The target is F0F1 ATP synthase subunit delta from Candidatus Borkfalkia, possibly a single domain of it.

Target sequence: MNTHGEETARVILARKPDADIVEKITAFTHSRGCTKVKYVIDPKIIGGIIIYIGDVIYDGSVRSRLENIKHSL

Starting nanobody, numbered sequentially along its chain: QVQLQESGGGLVQPGGSLRLSCAASGSNITIEESGWYRQVPGKERELVATIGADGTTNFADSARGRFTISRGNAKNTVYLQMNNLKPEDTAVYYCWSYYYNGEYEVTWGQGTQVTVSS

The two are predicted to dock like this:
Amino acid sequence: MNTHGEETARVILARKPDADIVEKITAFTHSRGCTKVKYVIDPKIIGGIIIYIGDVIYDGSVRSRLENIKHSL
Amino acid sequence: QVQLQESGGGLVQPGGSLRLSCAASGSNITIEESGWYRQVPGKERELVATIGADGTTNFADSARGRFTISRGNAKNTVYLQMNNLKPEDTAVYYCWSYYYNGEYEVTWGQGTQVTVSS
Repeated sequence: MNTHGEETARVILARKPDADIVEKITAFTHSRGCTKVKYVIDPKIIGGIIIYIGDVIYDGSVRSRLENIKHSL
Repeated sequence: QVQLQESGGGLVQPGGSLRLSCAASGSNITIEESGWYRQVPGKERELVATIGADGTTNFADSARGRFTISRGNAKNTVYLQMNNLKPEDTAVYYCWSYYYNGEYEVTWGQGTQVTVSS
């Protein structure tokens, strides 16, 4: 069975994301089959946004993809 | 521990209306933003509408002018009023909420089926 009904995305960023960023991350993670996102606010990270979905890591390039997917202006 | 419960889906004729509800269970949650996605069979999920804590709303082009989104008095319930429904609105509708309950999270519900056909 490859349903991801309990799959949680973990999103690490230096500050609380604004609504626009949350919407883009939500659309992205939902399209990957996640049912929950947990945000980890870590002021020590060097990159802007890091997303973990299972073993896959999305680092730094997520903003560009989110803009291409939706509402990038 | 936070769970979302959608309701209000069903079968409706073209041109009809439905009102979807999404209730967040849990105490001491602060909702920052909520919204609706829909899943059309064989297609990617599509954002339908969002509503922020300040009441700012956004809509997909396919929904603009026909749908409205609002929040209930307690702020833990979100409504999607769908008017002038069309067969292409047939989908499973998922609500989601971005909230704080000791940490920032987003959760999705199980979805509610909307079917528009004669």

All structures here, and all gains, losses and ties in binding, are computational estimates rather than measurements.

## Mutant 1

Replacing Y with E at binder position 98 sends predicted binding sharply downward. Y98, in CDR3, rests against the target's V22 and Y39, whereas the mutant cannot be placed reliably. A charged carboxylate is probably a poor substitute for a ring on this largely nonpolar patch.

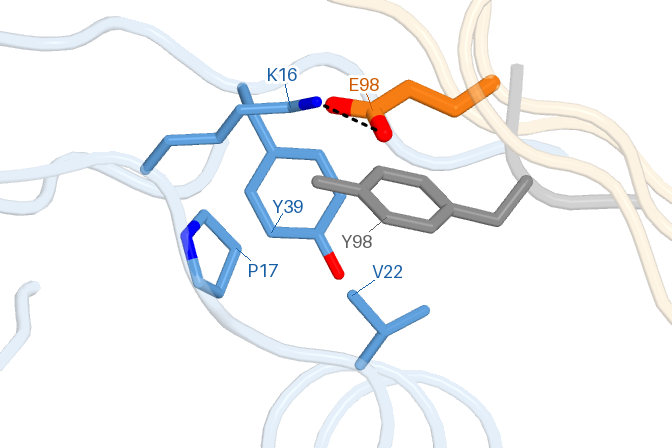
Y to E at position 98 near target K16, P17, V22 and Y39, with the old side chain gray, the new one orange and target residues blue. Dashes in these pictures mark polar contacts in a single prediction; the text follows the consensus of the predictions, so the two can differ.

## Mutant 2

Following Y to P at position 104, the modelled complex is much less stable. This CDR3 tyrosine lies against target K16 and Y39 and shares a backbone hydrogen bond with Y39, on a target strand. No dependable pose emerges, but proline lacks both the aromatic ring and an amide hydrogen, so it may disrupt packing and backbone pairing alike.

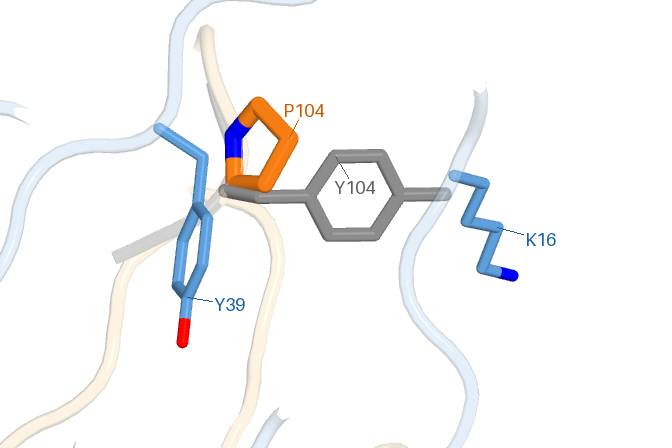
Y to P at position 104, with target K16 and Y39.

## Mutant 3

Judged against the running best, Y to A at position 98 with Y to K at position 104 confers diminished predicted binding. Both rings that meet target Y39 are gone, and the new lysine could repel target K16. The pose is uncertain, and neither replacement can be blamed alone.

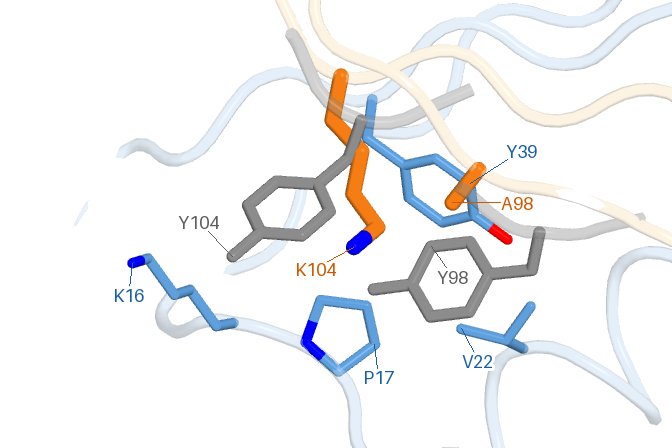
Y to A at position 98 and Y to K at 104, with target K16, P17, V22 and Y39.

## Mutant 4

If the binder undergoes Y to H at position 98, Y to Q at 104 and E to D at 105, its complex is expected to form far less readily. The new contacts cannot be trusted. Smaller polar groups replace both tyrosines, and aspartate may be too short to keep the salt bridge from binder E105 to target K36.

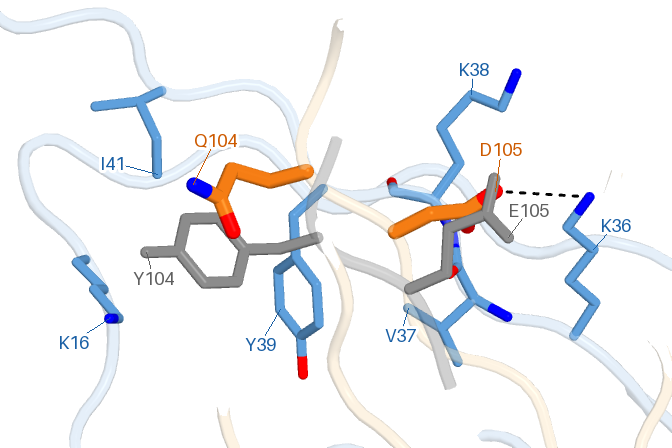
Y to Q at position 104 and E to D at 105, with target K16, K36, V37, K38, Y39 and I41.

## Mutant 5

With W to N at position 96 and E to Y at 105, predicted binding falls steeply. In CDR3, W96 lies on the target helix at E23 and T26, while E105 pairs with target K36. The mutant gives up both bulk and charge, and it has no reliable pose to show which matters more.

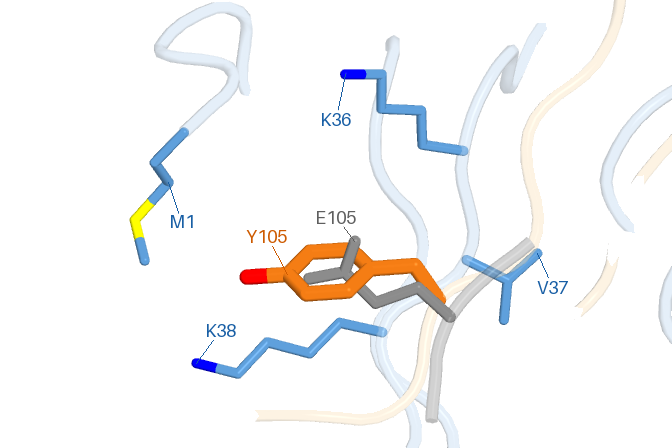
E to Y at position 105, with target M1, K36, V37 and K38.

## Mutant 6

After E to D at position 32, T to I at 50 and Y to F at 104, the computed complex is less stable. E32 in CDR1 forms a salt bridge with target K16, and T50 in CDR2 touches target E23. A shorter acid, a nonpolar group beside a charge or the missing tyrosine hydroxyl could each contribute, but the pose is unresolved.

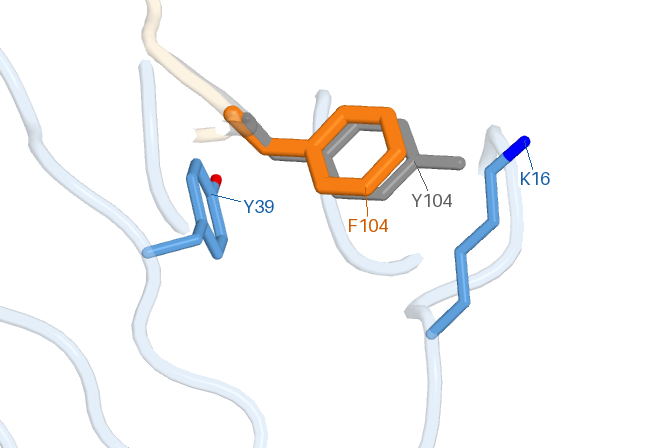
Y to F at position 104, with target K16 and Y39.

## Mutant 7

Relative to the running best, E to L at position 105 greatly diminishes predicted binding. The glutamate pairs with target K36 and lies against K38, and leucine cannot complement either charge. Although the mutant's placement is uncertain, this lone replacement suggests that the acid matters.

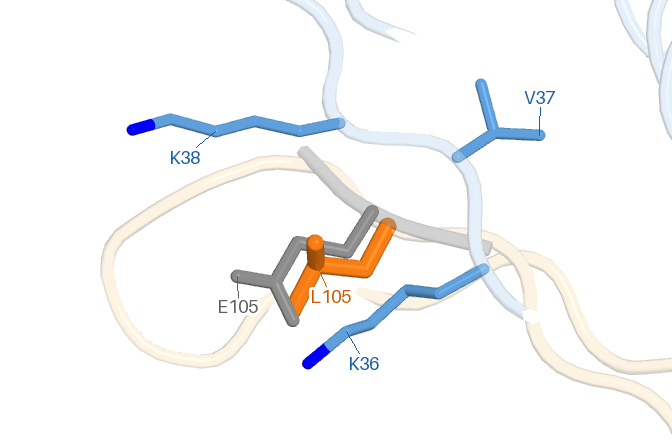
E to L at position 105, with target K36, V37 and K38.

## Mutant 8

If the binder undergoes N to K at position 58, its complex is predicted to form more readily. N58, in CDR2, has no lasting contact with the target. The longer, positive lysine forms salt bridges with D20 and E23 on the target helix, which plausibly explains the gain. This mutant becomes the running best.

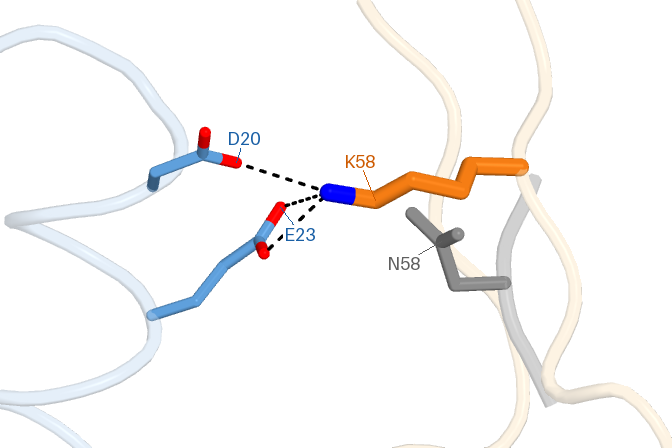
N to K at position 58, with target D20 and E23.

## Mutant 9

Replacing E with L at position 33 moves predicted binding upward. In CDR1, E33 sits against target E23, placing two negative charges together. Leucine instead nestles against target A19 and V22, and binder T50 regains contact with E23. Relieved repulsion and nonpolar packing probably both help, and L33 joins K58 in the running best.

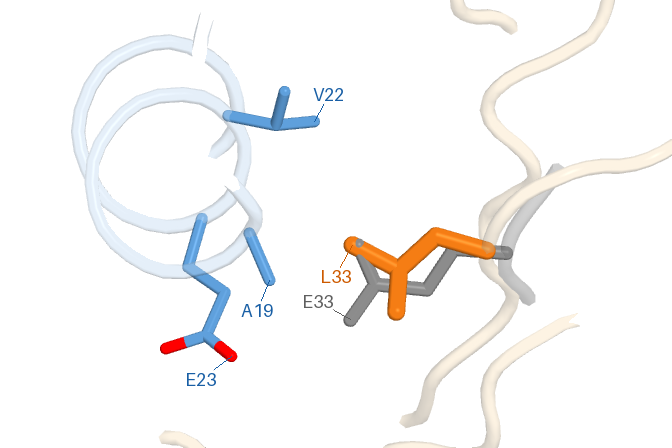
E to L at position 33, with target A19, V22 and E23.

## Mutant 10

Following Y to L at position 98, Y to H at 99 and Y to A at 104, the modelled complex is far less stable. L98 loses target V22 and only grazes Y39, while H99 lacks even the tyrosine's faint contact with target K36. A104 keeps the backbone bond to Y39 but loses K16. Binder W108 also loses its hydrogen bond to target H30, so removing the rings seems to unsettle the wider interface.

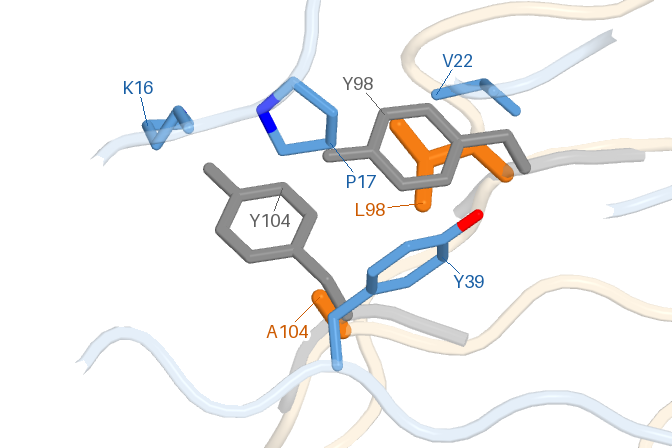
Y to L at position 98 and Y to A at 104, with target K16, P17, V22 and Y39.

## Mutant 11

Against the running best, G to K at position 52 with Y to F at 98 confers improved predicted binding. In CDR2, K52 merely brushes target A19, where glycine had no steady contact. F98 keeps target V22 and Y39 and adds P17, suggesting that this patch suits a ring without a hydroxyl. The two effects cannot be separated, and both replacements are carried forward.

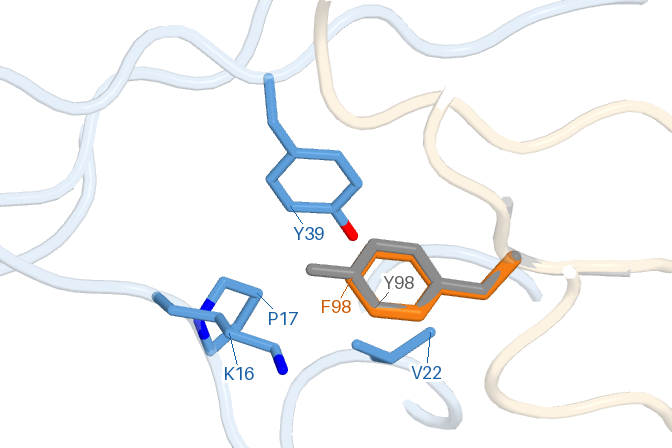
Y to F at position 98, with target K16, P17, V22 and Y39.

## Mutant 12

If the binder undergoes K to S at position 58, its complex is expected to form about as readily. The salt bridges to target D20 and E23 vanish, while binder L47 meets E23 and binder W96 meets target V22. This packing may compensate, so the lysine appears dispensable in this background. The running best nonetheless keeps K58.

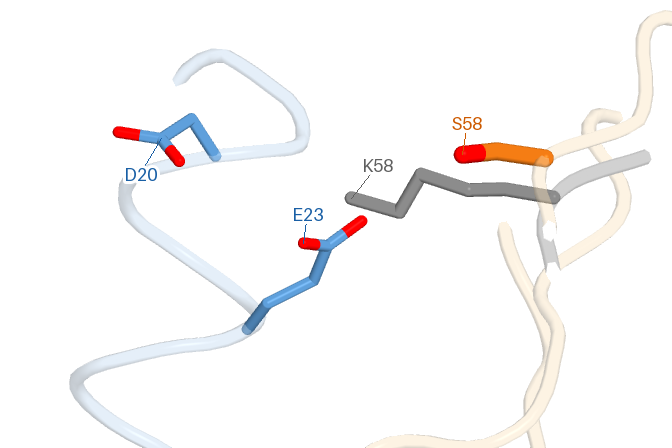
K to S at position 58, with target D20 and E23.

## Mutant 13

With Y to P at position 99, predicted binding drops sharply. In the running best, Y99 hydrogen bonds to target K36, whereas proline makes no stable contact. Its rigid backbone may also distort CDR3 next to F98.

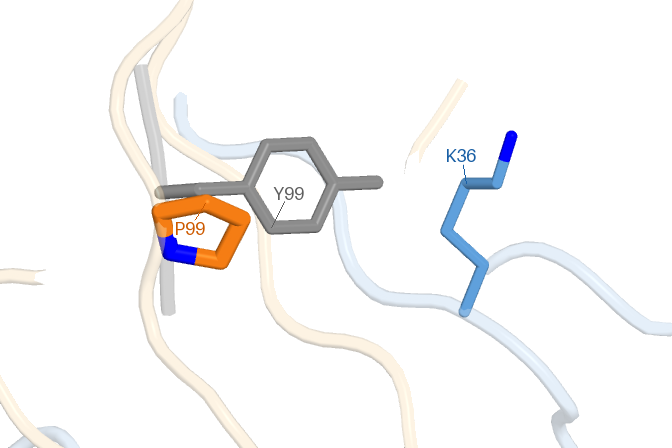
Y to P at position 99, with target K36.

## Mutant 14

Following I to F at position 29, W to S at 96 and V to T at 106, the computed complex is more stable. Position 29, in CDR1, has no steady target contact either way, and S96 gives up most of the tryptophan's packing on the helix. In CDR3, T106 keeps the backbone bond to target V37, adds contact with T26 and Y39, and hydrogen bonds to Y39.

Binder T50 also gains a hydrogen bond to target E23, though framework Y37 and Y94 lose contacts with the helix. Threonine's valine-like shape and added hydroxyl offer a plausible explanation, but no replacement is tested alone. All three enter the running best.

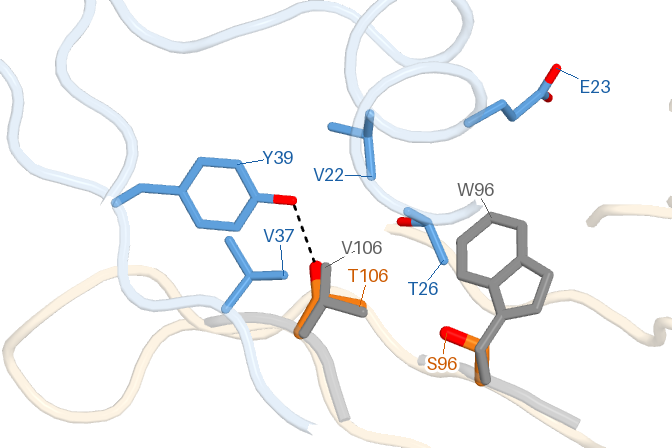
W to S at position 96 and V to T at 106, with target V22, E23, T26, V37 and Y39.

## Mutant 15

Compared with the running best, T to V at position 107 confers weaker predicted binding. This CDR3 threonine only skims target T35. Valine lies against target K36, and several framework residues gain contacts with the helix, so the contacts do not explain the decline.

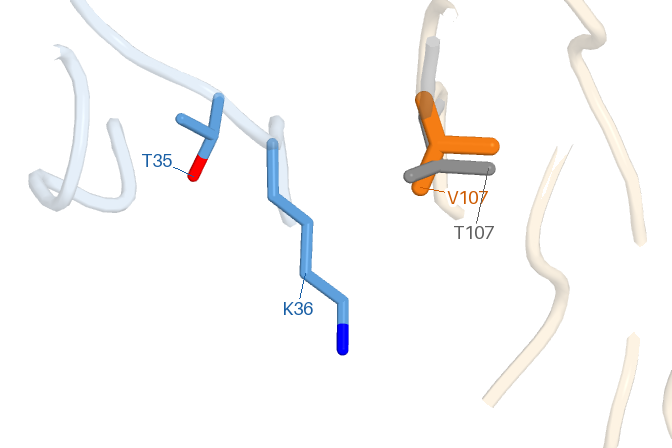
T to V at position 107, with target T35 and K36.

## Mutant 16

If the binder undergoes L to R at position 33 and E to K at 105, its complex is predicted to form less readily. R33 trades target V22 for E23 without forming a salt bridge, and binder T50 loses its hold on E23. K105 forfeits the bridge to target K36 and puts a positive charge beside K38. Either replacement could be responsible.

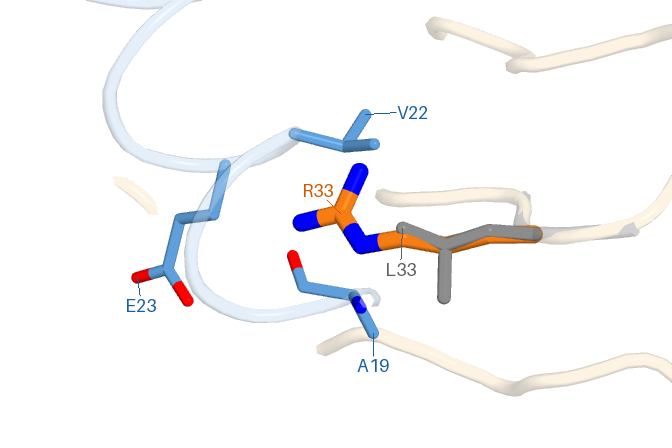
L to R at position 33, with target A19, V22 and E23.

## What the target wants

Mutant 14 is the best design overall, with a confidently modelled interface and far better predicted binding than the start. It carries F29, L33, K52, K58, S96, F98 and T106.

Final sequence: QVQLQESGGGLVQPGGSLRLSCAASGSNFTIELSGWYRQVPGKERELVATIKADGTTKFADSARGRFTISRGNAKNTVYLQMNNLKPEDTAVYYCSSFYYNGEYETTWGQGTQVTVSS

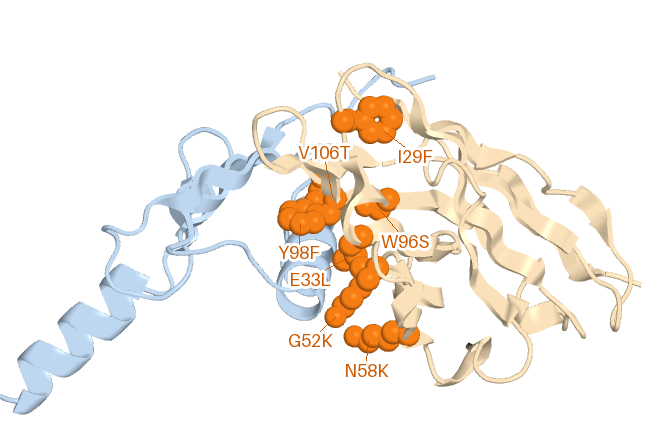
The whole final complex, with the target pale blue, the binder pale orange and side chains that differ from the start as orange spheres.

The predictions favor a CDR3 that pairs with the target strand, through backbone bonds from binder Y104 to Y39 and from binder T106 to V37. They favor aromatic rings at binder positions 98 and 104, covering target K16, P17, V22 and Y39, and tyrosine over proline at 99. Acids suit the target's lysines, with binder E105 meeting K36, E103 meeting K38 and E32 meeting K16, although only E105 is tested alone.

Along the target helix, the models favor a nonpolar side chain at binder position 33, facing A19 and V22. Binder T50 and K58 offer polar partners to the acidic residues there, though serine serves about as well at 58. Framework R45 and W108 rest on target H30 and are never varied.

The predictions argue against proline at binder positions 99 and 104, an acid at 33 or 98, removal of the acid at 105, and valine at 107.